Student: The target is a thioesterase from Phycisphaerae: MDKLCIKPIQDTIPLDGVPHNAPFQCAITVQEHQTSKEVNHINNIEYLRWVDKGSQLHCDACGWTRDTLLLNNVMWFVARHEIDYRAEATSKDTLLLTTWVDDIRRVKSWRTTQIHTLNTDATKKPRLICQCKTLWVLVDLETRRPTSVPTEMGTALQPLQQPRLVHP

The starting minibinder is: GPEVRSNTSNKELVDYALGIFEELKADDDDDDGAVTRNIIIQYYLNGKDYLVEIEVTQDEDGDIEIDAPDEDELEKYYS

Backbone model:
């Protein structure tokens, strides 16, 4: 049970290329075991681990924790990741994870997550190093079938686009 | 309907994977032979989190094959 050293931050750091005006952000501290020794760059698998945890932390902050989801007999499952590794980073970098829900359509939710390096020189812009788009499906644990996202959950997640619930 | 085959006795994982695969298929019009999708399930069971990857393949005849862990293999996926 490894800790990823990822924590939500309260004060949003503005970034170019983020269309959401209130995205969820986490600070990431890279651990030495998460890099290759030969070239000191972050192993690609770690980005997916951070994406997954960042999504979980966002849902937690919205009041839809794992315990709450289980009490409602539902769970989010990943149906697809689209990940783009744009630049390398090392254990010396401070990372910022930014995530938001793009839309919710019936049983599905698209989420965008971006990871930037932060510069110690505050006059320099953060650098985008990874972008991931993730398709989540809400599943009813009793029927084991995809189920519609409840209105209050959809509202709490603050999607960039208004949810549409075709099959109430 | 199409025949469903699985290499696991874990009916929960099979049901979750099939439901998700069917939902994704409804959105996909590309019909160029066999379709394979990898589904990642954050499977919460008995207070433990498992991050389980399941491979679902549908061949040209519509038959579905599901590659998922058995119940005694779940501890390999404990996150």
């Amino acid at each position: 049970m490894d800790k990823l050293c990822i924590k939500p931050i309260q004060d949003t750091i503005p970034l170019d290329g983020v269309p959401h005006n209130a995205p969820f952000q986490c600070a990431i501290t890279v651990q030495e075991h998460q890099t290759s020794k030969e070239v000191n760059h972050i192993n690609n698998i770690e980005y997916l681990r951070w994406v997954d945890k960042g999504s979980q932390l966002h849902c937690d902050a919205c009041g839809w924790t794992r315990d709450t989801l289980l009490l409602n007999n539902v769970m989010w499952f990943v149906a697809r990741h689209e990940i783009d590794y744009r630049a390398e980073a090392t254990s010396k970098d401070t990372l910022l994870l930014t995530t938001w829900v793009d839309d919710i359509r019936r049983v599905k939710s698209w989420r965008t997550t971006q990871i930037h390096t932060l510069n110690t020189d505050a006059t320099k812009k953060p650098r985008l190093i990874c972008q991931c788009k993730t398709l989540w499906v809400l599943v009813d644990l009793e029927t084991r079938r995809p189920t519609s996202v409840p209105t209050e959950m959809g509202t709490a997640l603050q999607p960039l686009q208004q949810p549409r619930l075709v099959h109430p | 309907g199409p025949e469903v085959r699985s290499n696991t006795s874990n009916k929960e994982l099979v049901d979750y994977a099939l439901g998700i695969f069917e939902e994704l298929k409804a959105d996909d019009d590309d019909d160029d032979g066999a379709v394979t999708r990898n589904i990642i399930i954050q499977y919460y069971l008995n207070g433990k989190d498992y991050l389980v990857e399941i491979e679902v393949t549908q061949d040209e005849d519509g038959d579905i094959e599901i590659d998922a862990p058995d119940e005694d293999e779940l501890e390999k996926y404990y996150s």

Tutor: All structures and binding effects here are model predictions, so experiments might show something different.

Student: Binder Y16 rests against target F77, V139, L141 and R144, I41 against F77, and Y44 against R66 and L70. Could Y16F+I41Y+Y44D boost binding?

Tutor: No, predicted binding falls, and the starting design stays the baseline. The mutant has no reliable placement, so contacts cannot explain why.

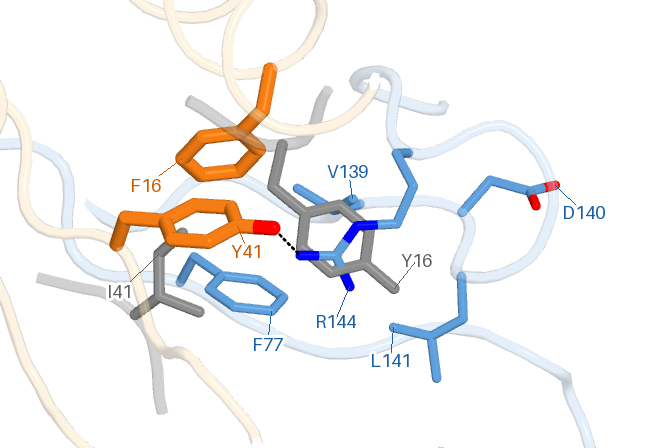
Y16F and I41Y beside target F77, V139, L141 and R144, with old side chains gray, new ones orange and target residues blue. In every panel, a dashed line is a polar contact in that particular model; some don't hold up in repeat predictions, and the text doesn't count them.

Student: Binder Y16 has those same contacts, while Q42 grazes target D52 and its surroundings. Does Y16I+Q42N weaken binding?

Tutor: No, it is predicted to strengthen it, and becomes the baseline. I16 keeps target F77, V139 and R144, while N42 hydrogen-bonds to D52. Either the compact hydrophobic side chain or the new bond may help.

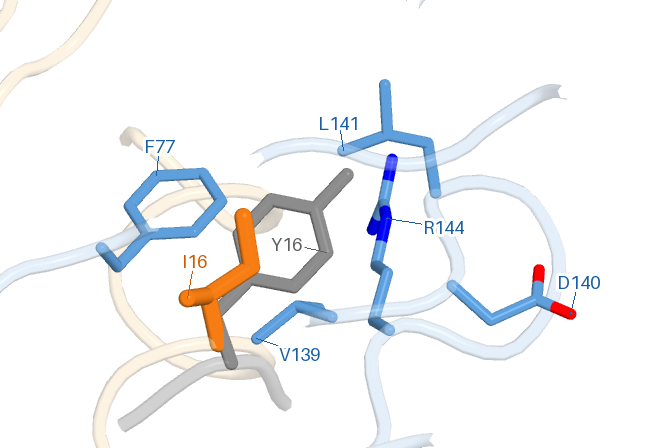
Y16I beside target F77, V139, L141 and R144.

Student: Binder D15 forms a salt bridge with target R144, and N38 brushes A79. Tell me if D15N+N38S compromises binding.

Tutor: Yes, severely in the prediction, with no dependable pose. Neutralizing R144's partner may contribute.

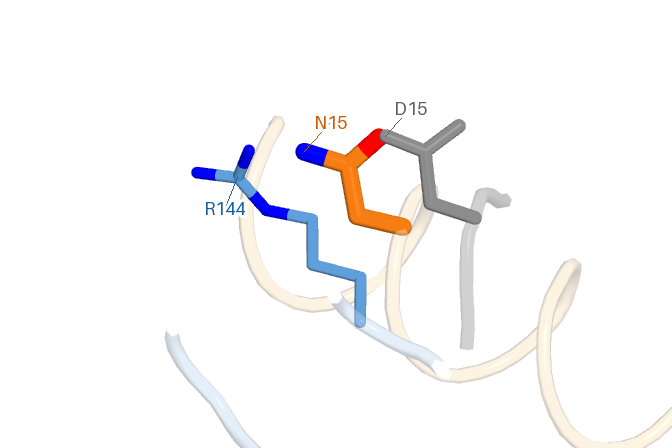
D15N beside target R144.

Student: On the binder's second strand, I41 meets target F77 and Y44 meets R66; its second-helix Y77 has no steady contact. Does I41Y+Y44E+Y77E make it stick better?

Tutor: Yes, modelled binding improves, and all three carry forward. Y41 lies against target F77, E44 grazes Q56, and binder E77 stays free. Binder I39 also reaches F77, and D49 swaps target R66 for K53. Aromatic packing may help, though I41Y also appeared in a losing mutant.

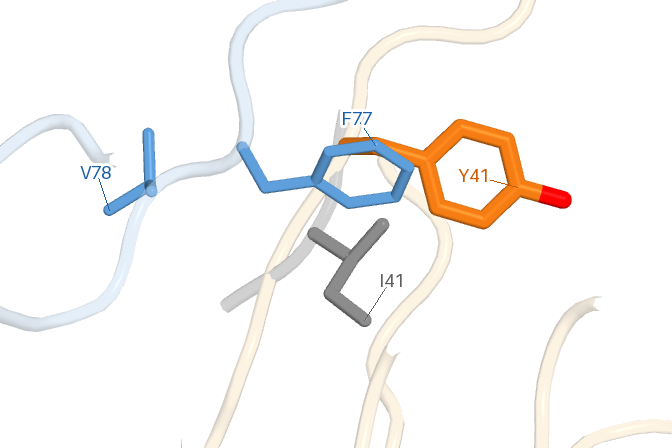
I41Y beside target F77 and V78.

Student: Binder K11 skims target R144, E23 pairs with R106 and touches V107, K108 and P146, and Y41 meets F77. What affinity change is expected for K11Y+E23Y+Y41M?

Tutor: A large predicted decrease, without a trustworthy pose. Losing E23's charge or Y41's ring could be responsible.

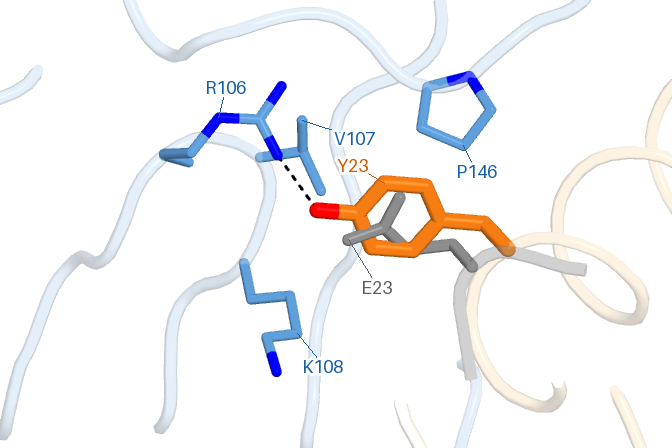
E23Y beside target R106, V107, K108 and P146.

Student: Binder D27 pairs with target K108, and I40 shares packing and a backbone hydrogen bond with V78. Could D27Q+I40F boost binding?

Tutor: No, computed binding drops. F40 keeps the bond and adds target H81, but Q27 loses the salt bridge, which perhaps outweighs the extra packing.

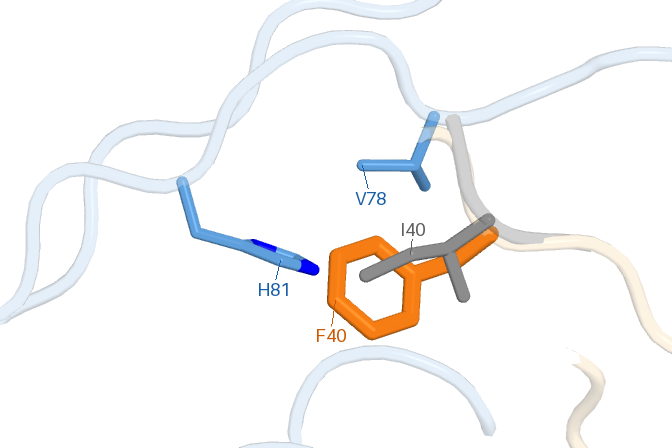
I40F beside target V78 and H81.

Student: Binder L24 sits against target A79, and E44 grazes Q56. Does L24E+E44Y make a weaker binder?

Tutor: Yes, a far weaker one by prediction, with no reliable placement. Putting a charge against nonpolar A79 is plausibly costly.

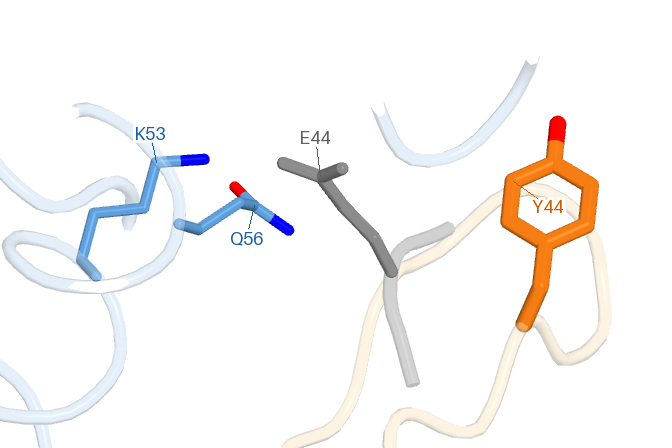
E44Y near target K53 and Q56, with the mutant overlaid on the baseline pose.

Student: Binder E12 pairs with target R144, and N42 hydrogen-bonds to D52. Tell me if E12K+N42Q compromises binding.

Tutor: Yes, predicted binding suffers. K12 touches target L141 and R144, and Q42 touches D52, but the salt bridge and hydrogen bond disappear. Repulsion between lysine and R144 may contribute.

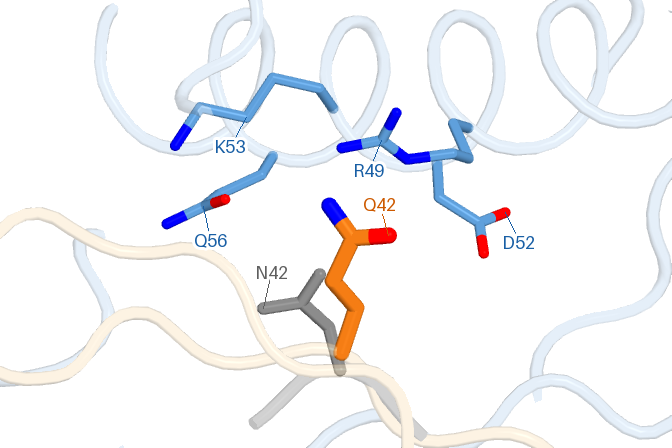
N42Q beside target R49, D52, K53 and Q56.

Student: Binder R37 lies near the similarly charged target R80, while L45 has no steady contact. Does R37Y+L45E help it stick?

Tutor: Yes, modelled binding improves, giving a new baseline. Y37 has no lasting contact, E45 skims target R66, and binder Y43 now rests on R66. Relief of charge repulsion is a likely reason.

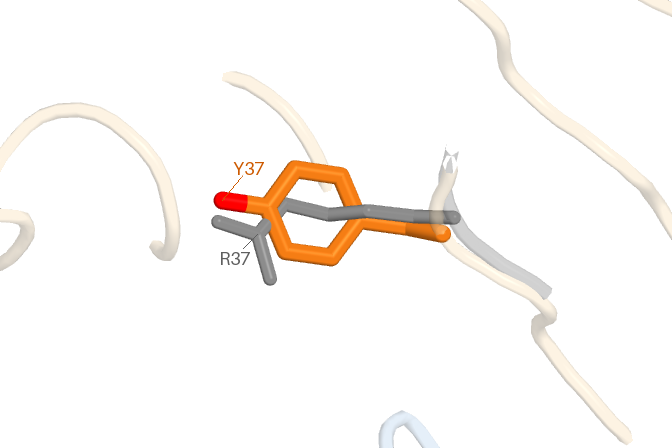
R37Y on the binder.

Student: Binder I39 touches target F77, and Y43 touches R66. What is the expected affinity change for I39V+Y43N?

Tutor: A large computed decrease. V39 only brushes target F77 and V78, and N43 loses contact. The binder shifts, breaking its I40 backbone bond to V78, so the larger side chains may hold this strand in place.

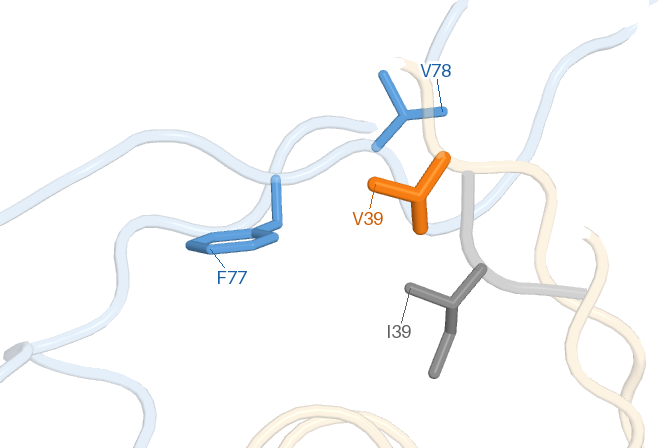
I39V beside target F77 and V78, with the old binder overlaid on the new pose.

Student: Binder Y41 now hydrogen-bonds to target R66 and lies against M75 and F77; D49 grazes M1. Could Y41A+D49A boost binding?

Tutor: No, predicted binding falls sharply. A41 keeps only F77, A49 has no steady partner, and binder Y43 loses R66. Alanine probably cannot replace tyrosine's reach and hydroxyl.

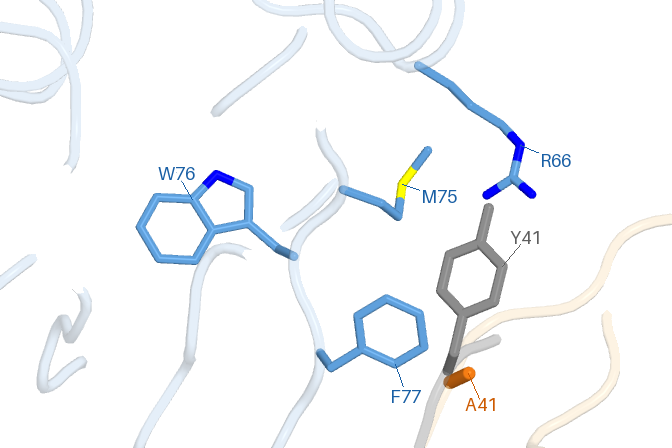
Y41A beside target R66, M75, W76 and F77.

Student: Binder E22 pairs with target R145, L24 meets A79, and E45 skims R66. Does E22D+L24Q+E45F weaken binding?

Tutor: Yes, greatly in the model, leaving the pose uncertain. A shorter acid at 22 or a polar residue at 24 might hurt, but no mutation is isolated.

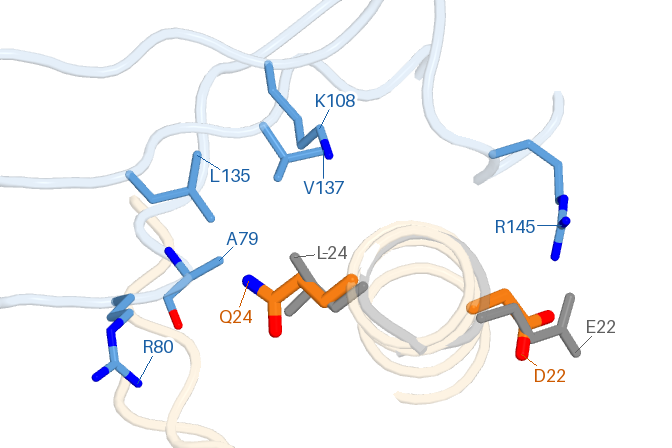
L24Q and E22D near target A79, L135, V137 and R145, with the mutant overlaid on the baseline pose.

Student: Binder E23 pairs with target R106 and touches V107, while binder E77 is free. Tell me if E23D+E77M compromises binding.

Tutor: Yes, it is predicted to. D23 pairs with both R106 and K108, M77 stays free, and binder Y43 loses target R66. These contacts don't clearly explain the decline.

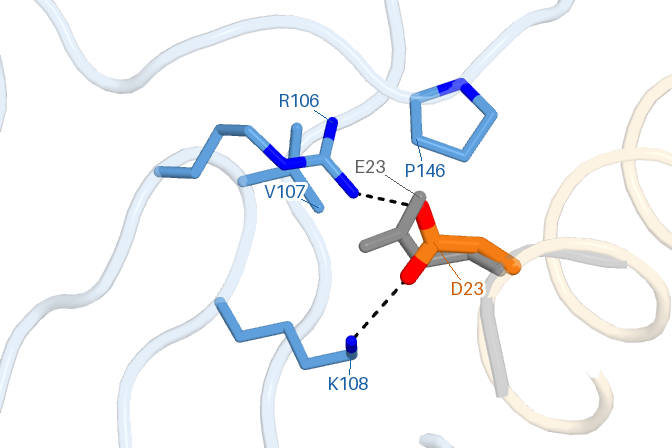
E23D beside target R106, V107, K108 and P146.

Student: Binder N38 brushes target V78, A79 and R80, and binder E77 remains free. Does N38W+E77W make it stick better?

Tutor: No, modelled binding worsens. Neither tryptophan adds a contact, and the cause is unclear.

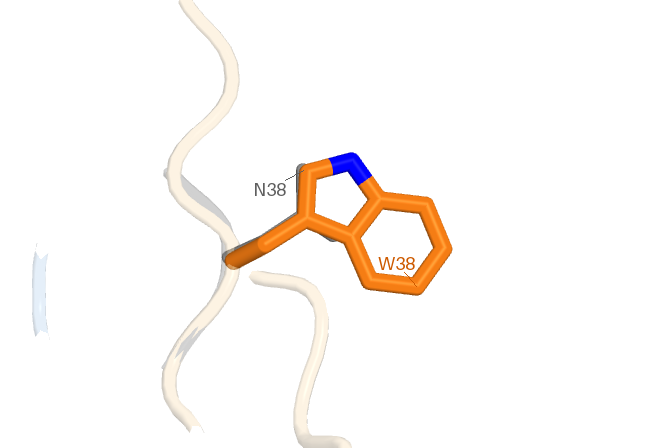
N38W on the binder.

Student: On the binder's first helix, D15 pairs with target R144 and L24 meets A79. What affinity change is expected for D15W+L24M?

Tutor: A predicted decrease. M24 adds target L135, while W15 touches R144 without a salt bridge. Losing that acid may be the cost, even though binder E12 regains its pairing with R144.

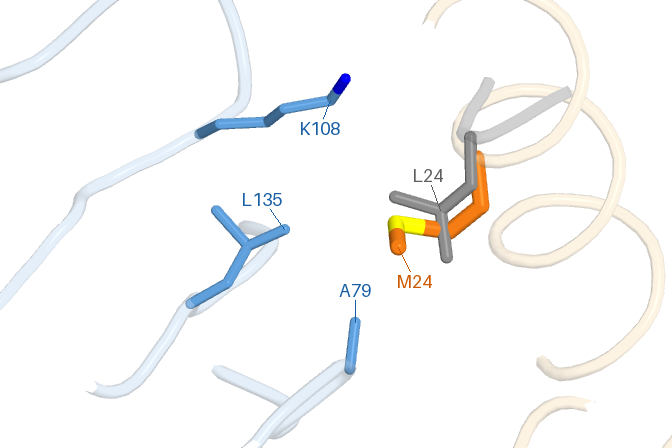
L24M beside target A79, K108 and L135.

Student: Binder I16 contacts target F77, V139 and R144, and E22 pairs with R145. Could I16M+E22T boost binding?

Tutor: No, computed binding drops steeply. M16 keeps the same partners, whereas T22 loses R145. That points toward the salt bridge, although methionine may also fit less well.

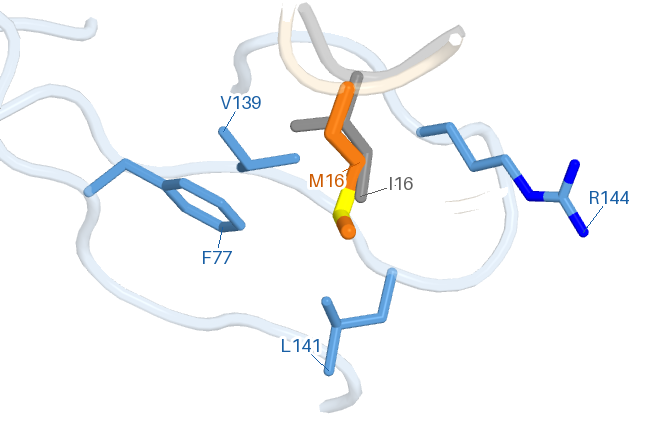
I16M beside target F77, V139, L141 and R144.

Student: Binder Y41 engages target R66, M75 and F77, and E45 grazes R66. Does Y41I+E45R make a weaker binder?

Tutor: Yes, it is predicted to be much weaker. I41 retains only F77, R45 has no steady contact, and binder I39 and Y43 lose their packing. Both the missing tyrosine and a positive charge near R66 could matter.

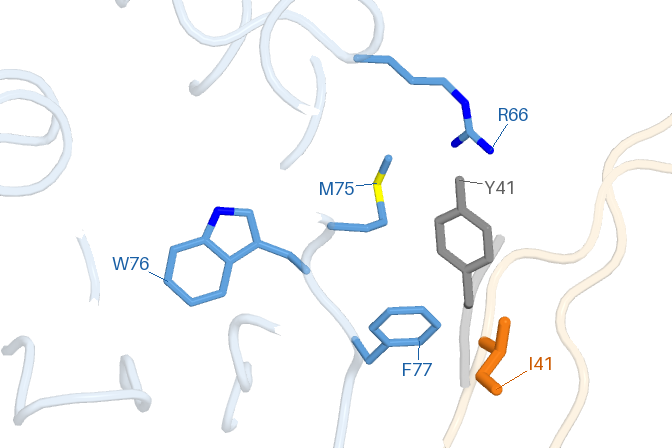
Y41I beside target R66, M75, W76 and F77.

Student: Binder N42 rests on target D52, and D49, on the binder's third strand, grazes target M1. Tell me if N42Q+D49E compromises binding.

Tutor: It doesn't; predicted binding strengthens, and both mutations are kept. Q42 hydrogen-bonds with target R49's backbone and with Q56. Binder E49 makes a backbone hydrogen bond with M1, touches D2 and K3, and pairs with K53, while binder E44 pairs with K3. Since N42Q lost alongside E12K, the gain may depend on engaging the target's N-terminus.

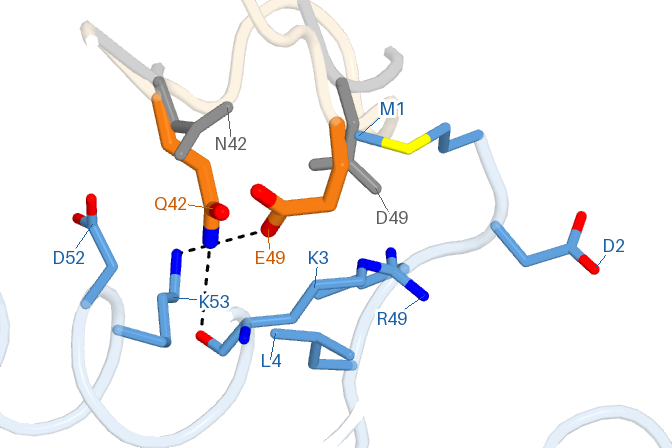
D49E and N42Q beside target M1, D2, K3, R49, D52 and K53.

Student: Which design is best overall?

Tutor: This last one, with Y16I+R37Y+I41Y+Y44E+L45E+D49E+Y77E and its original Q42 restored. It is predicted to bind far better than the start, with a confidently modelled interface: GPEVRSNTSNKELVDIALGIFEELKADDDDDDGAVTYNIIYQYEENGKEYLVEIEVTQDEDGDIEIDAPDEDELEKEYS

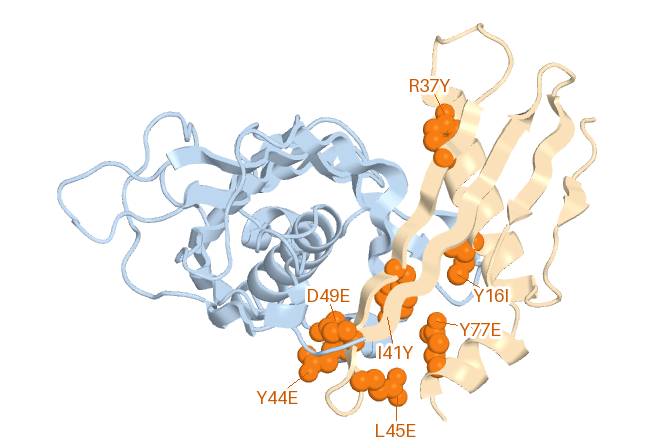
The final complex, with the target pale blue, the binder pale orange and side chains that differ from the start as orange spheres.

Student: What does this target want from a binder?

Tutor: The predictions favor a hydrophobic center bordered by acids. On the binder's first helix, I16, I20 and L24 cover target F77, A79, V137 and V139. Around them, binder D15, E22, E23 and D27 pair with target R144, R145, R106 and K108, respectively.

On the second strand, they favor I40's backbone bond to target V78, supported by bulky I39, Y41 and Y43 around target F77, M75 and R66. Binder Q42 supplies hydrogen bonds, and E44 and E49 meet the target's N-terminus and K53.

They disfavor removing those helix acids, making position 24 polar, shrinking 39, 41 or 43, and placing positive charges near the target's arginines. Because every mutant combines mutations, each single-position preference remains an inference.